# Nanobody replacements against a TetR family transcriptional regulator

The target was a TetR family transcriptional regulator from the Terrabacteria group: MPRDKTESRERIVAAAKEEFLNCGFENASMRRIAAGAGMTVSGLYKHFPSKEDMFAHLVQPILDSFYELYRRKEQEEHDAIAEIGAAAAFLNEDAVFAMEFVYDHFDEFKLLVCCSKGTRYEDYAHKLTEMEEESSLKHIEALRMRGDCVPDFDRREFHLLVSSNVEAVLQPIRHDFDREAALHYAKTINTFFSKGWKWLCGME

The starting nanobody, numbered sequentially, was: QLQLVESGGGLVQAGGSMRLSCAASGSDTRDIDGWHRQAPGKQRELVAAIAGENTVYDDSVKGRFTISRDNTKNTVYLQMNSLKVEDTAVYYCARLRLYGGSKFYWGQGTQVTVSS

Backbone model:
């Protein structure tokens, strides 16, 4: 007779999370996860076809939530440019906004940032950079359409600066900052890069 | 409900100075506060905005106007120096609250008239 699949999945997810956080994806043992969940390795595979599917179950829902929240924020900022121009583009607190979400889901982001080597998620910083770059270019175009004079800039340098900004925001996770320290750092980075972005875009 | 109340407008001679104040009800830590102006027959334009230690100014007022915020009084100021006749407008305090359904809040406006 089948066991309660909800309780079994919950035990597997908890055991997998602990294993991945302790040793990373590549070093995680299906046998140790099975033991932690109180079942056989064969039992694990009935619930999750692979170790990577198990990892994806832990992180993908939070990533989907983050991407949805990011798209709403992007649209709010885009619309705000029509009302207050450069202020919406350069005075927002995007890094603080992002850091609050990250620290509401710290374990999942720790998995993503520190434990994802060997998964399709190991490239996440690059994907975040591409998403942020696309959003930034849309905002710059909106400023230009408003009549603001935004100078041309080197697109390769712009990409590298966006990458640097994304990586800077991720550092508190790597260093296990508590929430208060991470939010303070988010404000610091937000101010630091905002002044640089204003300079690059001819907004001082 | 957030309320923005401007004060400090009036008549001033060219070359003079004036300080506008905007008192806000309610607690706000992440808002973008700003001053906008609308001259007769023109569209409303941003004059200056502030969030934390970061500011943006319209080119026409750089070096003459200074925006500041006193967080203990929940008050935003616009110090206007070296006033010109073309600075004549209705000045509006504004607050943008981003994240979670952005909200724009506008004051009722205060008239600034610069005479030659």
């Amino acid at each position: 007779m089948p066991r309660d699949k909800t309780e079994s999945r919950e035990r597997i997810v908890a055991a997998a999370k602990e294993e991945f956080l302790n040793c990373g994806f590549e070093n995680a043992s299906m046998r140790r996860i099975a033991a932690g969940a109180g079942m056989t390795v064969s039992g694990l595979y009935k619930h999750f076809p692979s170790k990577e599917d198990m990892f994806a179950h832990l992180v993908q829902p939070i990533l989907d939530s983050f991407y949805e929240l990011y798209r709403r924020k992007e649209q709010e900022e885009h619309d705000a440019i029509a009302e207050i121009g450069a202020a919406a583009a350069f005075l927002n607190e995007d890094a603080v906004f992002a850091m609050e979400f990250v620290y509401d889901h710290f374990d999942e982001f720790k998995l993503l940032v520190c434990c994802s080597k060997g998964t399709r998620y190991e490239d996440y910083a690059h994907k975040l950079t591409e998403m942020e770059e696309e959003s930034s270019l849309k905002h710059i175009e909106a400023l230009r359409m408003r009549g603001d004079c935004v100078p041309d800039f080197d697109r390769r340098e712009f990409h590298l600066l966006v990458s640097s900004n994304v990586e800077a925001v991720l550092q508190p996770i790597r260093h296990d900052f508590d929430r208060e320290a991470a939010l303070h750092y988010a404000k610091t980075i937000n101010t630091f890069f905002s002044k640089g972005w204003k300079w690059l875009c001819g907004m001082e | 409900q957030l309320q923005l109340v401007e004060s400090g407008g009036g008549l001033v001679q060219a070359g003079g100075s004036m300080r506008l104040s905007c008192a806000a009800s309610g607690s706000d830590t992440r808002d973008i506060d700003g001053w906008h102006r609308q001259a007769p027959g023109k569209q409303r334009e941003l004059v200056a905005a502030i969030a934390g230690e970061n500011t943006v100014y319209d080119d026409s007022v750089k070096g003459r106007f200074t925006i500041s915020r006193d967080n203990t009084k929940n008050t935003v100021y616009l110090q206007m120096n070296s006033l010109k006749v073309e600075d004549t407008a209705v000045y509006y305090c504004a607050r943008l609250r981003l994240y979670g359904g952005s909200k724009f809040y506008w004051g009722q406006g205060t008239q600034v008239t610069v005479s030659s």

All structures were computed, and every binding outcome was inferred from them rather than measured.

## CDR2 beside target Leu91

With A51G in place, the binder was predicted to bind better, and this became the baseline. Ala51 in CDR2 had rested against target Leu91, which glycine only grazed. Binder Ile32 and Leu46 meanwhile replaced His36 against target Ile84, suggesting that removing the methyl group let the nanobody settle differently.

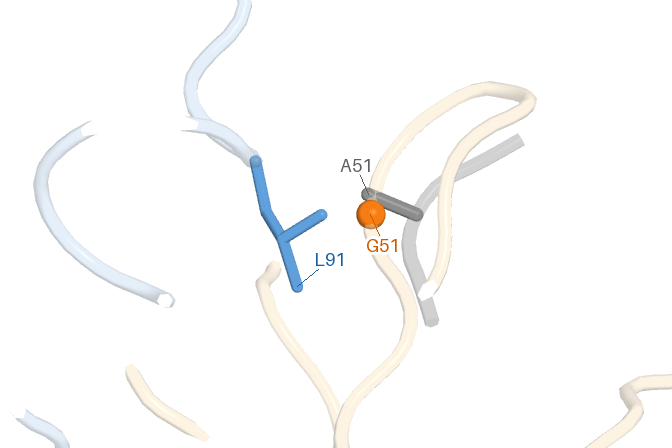
A51G beside target Leu91, with the old side chain gray, the new residue orange and the target blue. In every panel, a dashed line is a polar contact in that particular model; the discussion ignores those that don't recur across predictions.

## CDR3 and the neighbouring loops

Together, T29P, V56A, L98I and Y99F were a large downgrade to predicted binding. Binder Tyr99 had packed against target Lys73 and Phe97 and hydrogen-bonded to Glu93 and Asp94; phenylalanine, lacking the hydroxyl, merely brushed Glu76. Binder Arg30 also lost its salt bridge to target Glu100. No replacement could be blamed alone.

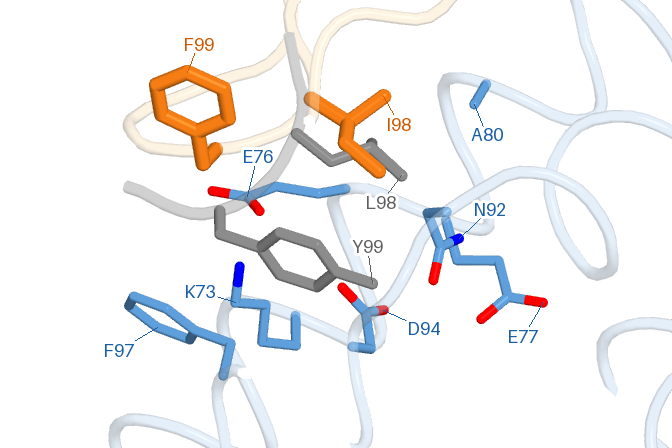
Y99F and L98I near target Lys73, Glu76, Asp94 and Phe97.

The next step introduced L96Y, with no net effect on modelled binding. The larger CDR3 side chain reached target Ile84, but binder Ile32 and Leu46 left it, apparently trading one hydrophobic contact for others.

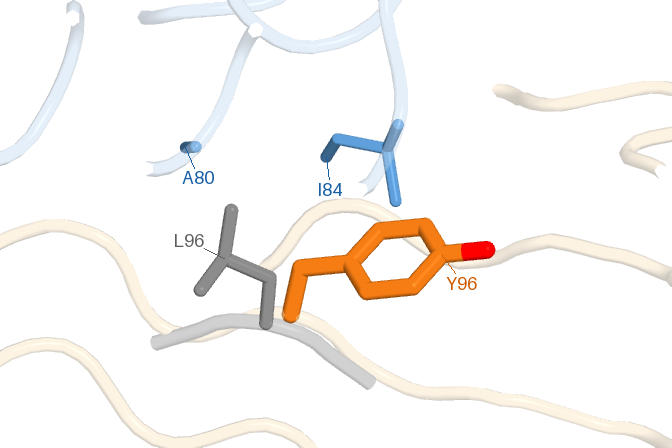
L96Y beside target Ala80 and Ile84.

Carrying T29V and Y99L, the binder was expected to bind worse. Val29 in CDR1 gained target Val96, but binder Leu99 lost the tyrosine's packing and hydrogen bonds. Since phenylalanine had lost them too, hydrophobic bulk alone seemed insufficient here.

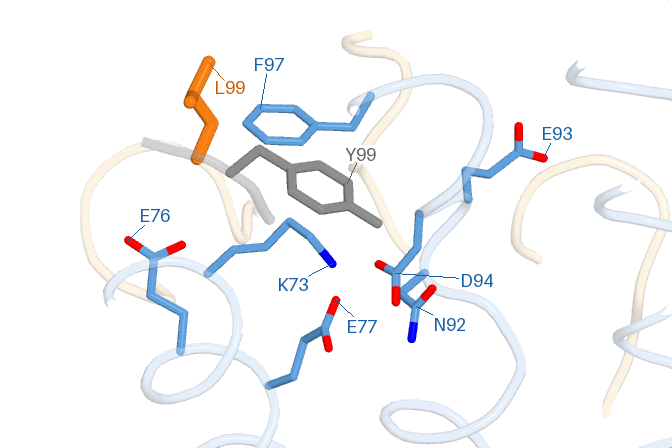
Y99L near target Lys73, Glu93, Asp94 and Phe97.

The combination R30H, N54M, T55D and L98D amounted to a predicted downgrade. Binder His30 lacked the salt bridge to target Glu100. Asp98 in CDR3 paired with target Lys73 but approached the like-charged Asp94, while binder Tyr99 lost several interactions. The added charge may have unsettled the loop.

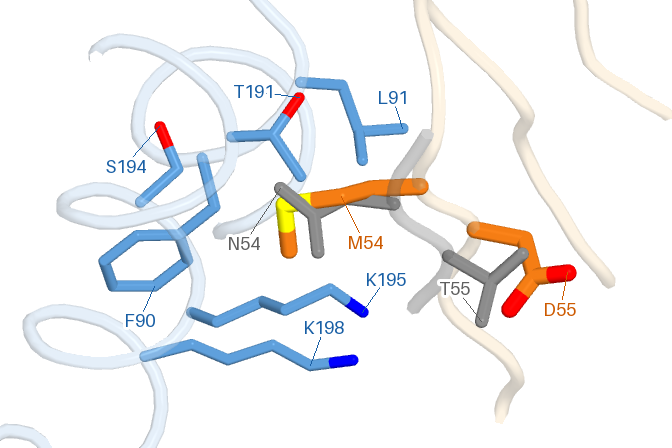
N54M and T55D near target Leu91, Ser194, Lys195 and Lys198.

## Around target Glu76 and Ile84

When I32F and S102F were introduced, computed binding remained about the same. Phe32 in CDR1 added target Asn92, and Phe102 in CDR3 covered target Ala80, Glu83 and Ile84. Lost polar contacts, including binder Arg30's salt bridge, may have offset this packing.

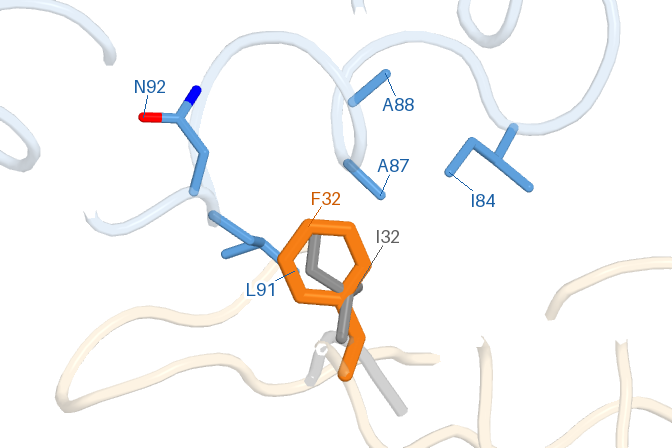
I32F beside target Ile84, Leu91 and Asn92.

With S102Y alone, the binder was predicted to match the baseline. Tyrosine spread over target Glu76, Asp79 and Ala80, but its backbone hydrogen bond to Glu76 merely replaced that of binder Gly101.

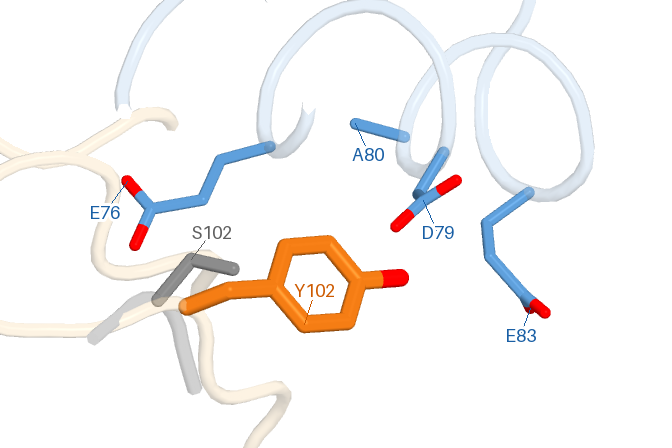
S102Y beside target Glu76, Asp79 and Ala80.

F104L was a neutral replacement for modelled binding. Leucine retained this CDR3 position's contacts with target Glu83 and Ile84, suggesting that the aromatic ring was dispensable. The baseline still carried only A51G.

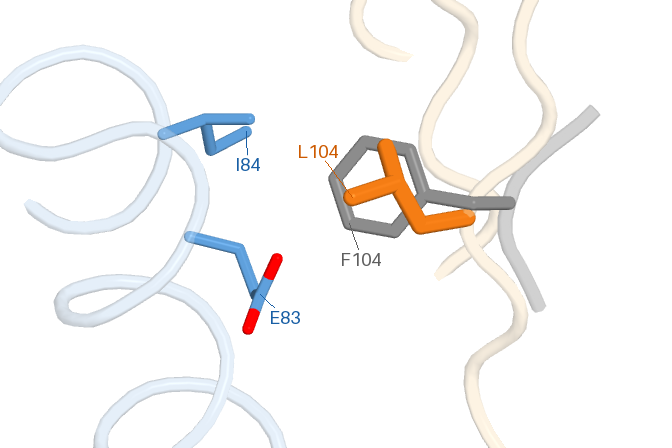
F104L beside target Glu83 and Ile84.

## CDR1 and the CDR2 face

The binder next received R30Y and V56L; predicted binding was enhanced, and both entered the baseline. Binder Tyr30 exchanged the salt bridge to target Glu100 for a hydrogen bond and laid its ring against Val96 and Phe97. Binder Leu56 reached beyond target Leu91 to Ala86, Ala87, Lys198 and Met203. Both plausibly buried more nonpolar surface, although their contributions were not separated.

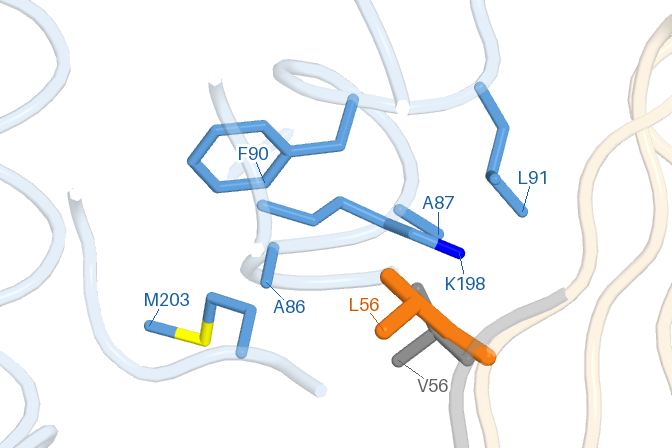
V56L among target Ala86, Ala87, Leu91, Lys198 and Met203.

With A49V, I50W, T55M and S102K, the binder was expected to bind far worse. It could not be placed reliably, so no new contacts explained the loss. Ala49 and Ile50 in CDR2 had skirted target Leu91, and enlarging them may have crowded that face.

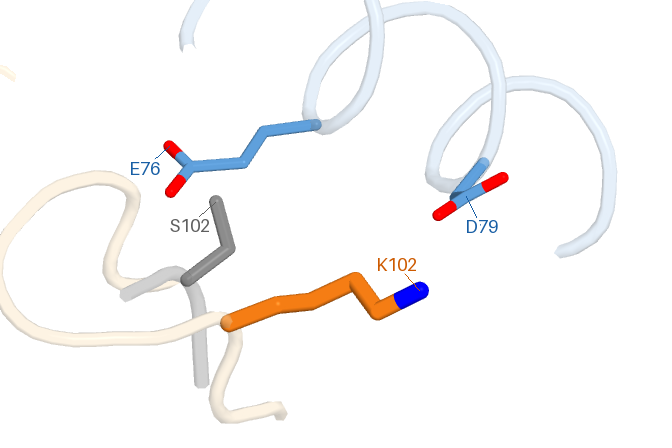
S102K near target Glu76 and Asp79, with the variant superimposed on the baseline pose.

The pair I50S and G51Q represented a downgrade in computed binding. Binder Gln51 gained packing on target Leu91 and a hydrogen bond to Glu93, yet binder Leu56 withdrew from target Ala87 and Lys198. Glutamine may have displaced CDR2, or serine may have weakened its internal support.

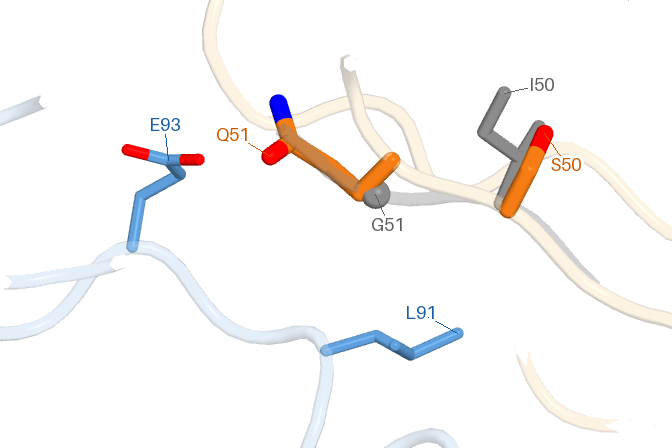
G51Q and I50S near target Leu91 and Glu93.

After G51F and L56Y were introduced, a large impairment of binding was predicted. No dependable arrangement emerged. The rings may have been too bulky for the surface around target Leu91, which had accommodated glycine and leucine.

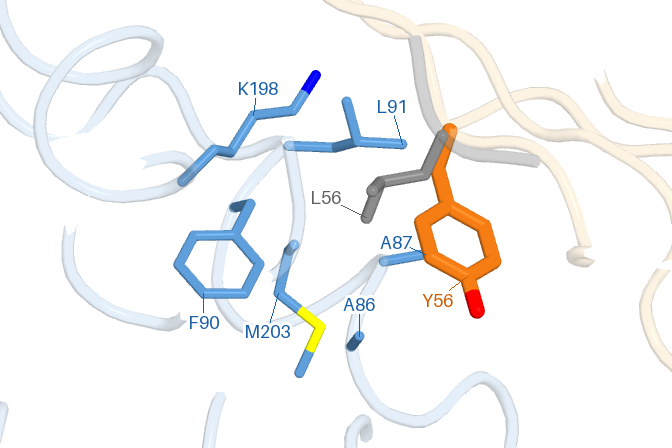
L56Y with target Ala86, Leu91, Lys198 and Met203.

Bearing Y30W, A49M, G51V and L56V, the binder was modelled as binding far worse. Its placement was uncertain, leaving the cause unresolved, but this step again enlarged binder position 51 while altering the well-packed Tyr30 and Leu56.

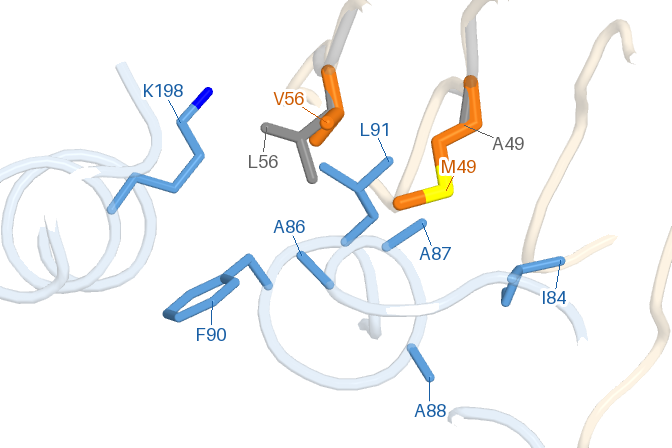
L56V and A49M near target Ala87 and Leu91, with the variant superimposed on the baseline pose.

## Loop contacts with target Glu76 and Leu91

Collectively, D28F, E53G, S102V and F104L were an upgrade to predicted binding and joined the baseline. Binder Val102 added target Ala80 to its Glu76 contact, whereas binder Phe28 found no stable partner. In CDR2, Gly53 largely released target Thr191, while binder Gly52 gained a backbone-to-backbone hydrogen bond with target Leu91, perhaps through added flexibility. F104L had been neutral alone, so the gain probably involved the other replacements.

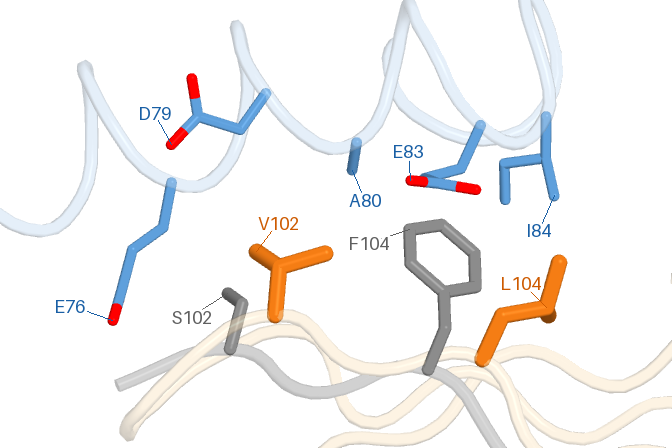
S102V and F104L near target Glu76, Ala80 and Ile84.

The baseline was then altered by Y30F, G51S, G100L and L104W, and computed binding was impaired. Binder Phe30 lacked the hydroxyl to bond with target Glu100. Binder Ser51 and Trp104 formed new hydrogen bonds, but Gly52 lost its backbone pairing with target Leu91. The new bonds apparently did not compensate.

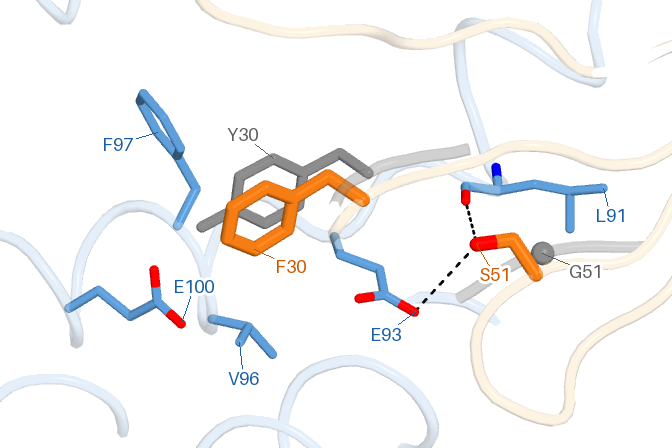
Y30F and G51S near target Leu91, Glu93, Phe97 and Glu100.

With A49K, G51A, G52A and G100A in place, predicted binding was far worse. The nanobody adopted another pose, its Lys49 pairing with target Asp148 and its Ala100 meeting target Asn165. Placing a charge beside a hydrophobic patch while restricting glycine-rich loops may have disfavoured the earlier fit.

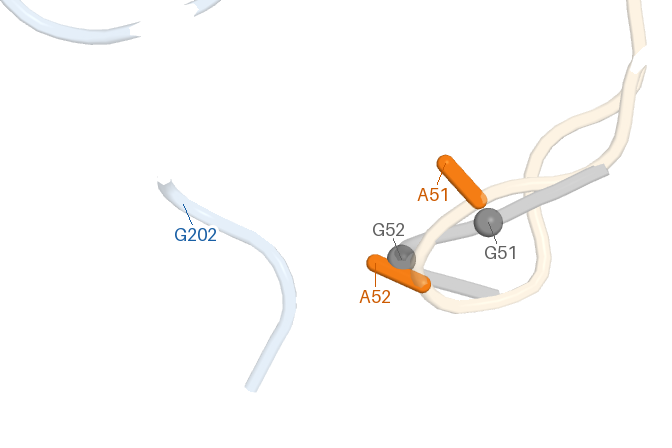
G52A and G51A with target Gly202, the baseline binder superimposed on the new pose.

## What the target asks of a binder

The best design carried D28F, R30Y, A51G, E53G, V56L, S102V and F104L, and was predicted to bind far better than the start, with a confidently modelled interface.

Its sequence was: QLQLVESGGGLVQAGGSMRLSCAASGSFTYDIDGWHRQAPGKQRELVAAIGGGNTLYDDSVKGRFTISRDNTKNTVYLQMNSLKVEDTAVYYCARLRLYGGVKLYWGQGTQVTVSS

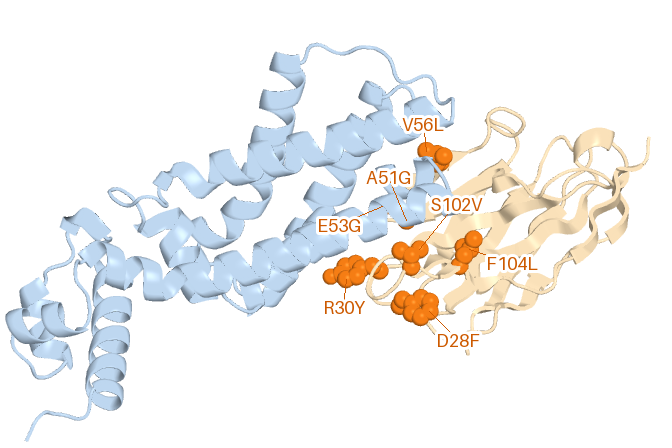
The whole complex, with the target pale blue, the binder pale orange and side chains differing from the start as orange spheres.

The predictions favoured tyrosine at binder positions 30 and 99, where rings packed against target Phe97 and hydroxyls could engage nearby acids. Medium-sized aliphatic residues (Ile32, Leu56, Leu96, Val102 and Leu104) suited the target surface from Ala80 to Leu91. Glycine was preferred at binder position 51, while the backbones of Gly52, Gly100 and Gly101 held target Leu91 and Glu76. Binder Asn54 and Thr55 supplied hydrogen bonds around target Lys198.

The predictions argued against enlarging binder position 51, removing either tyrosine hydroxyl, or adding bulk or charge at position 49, although most of this evidence came from combined replacements. Aromatic rings at binder positions 96 and 102 brought contacts without improving expected binding.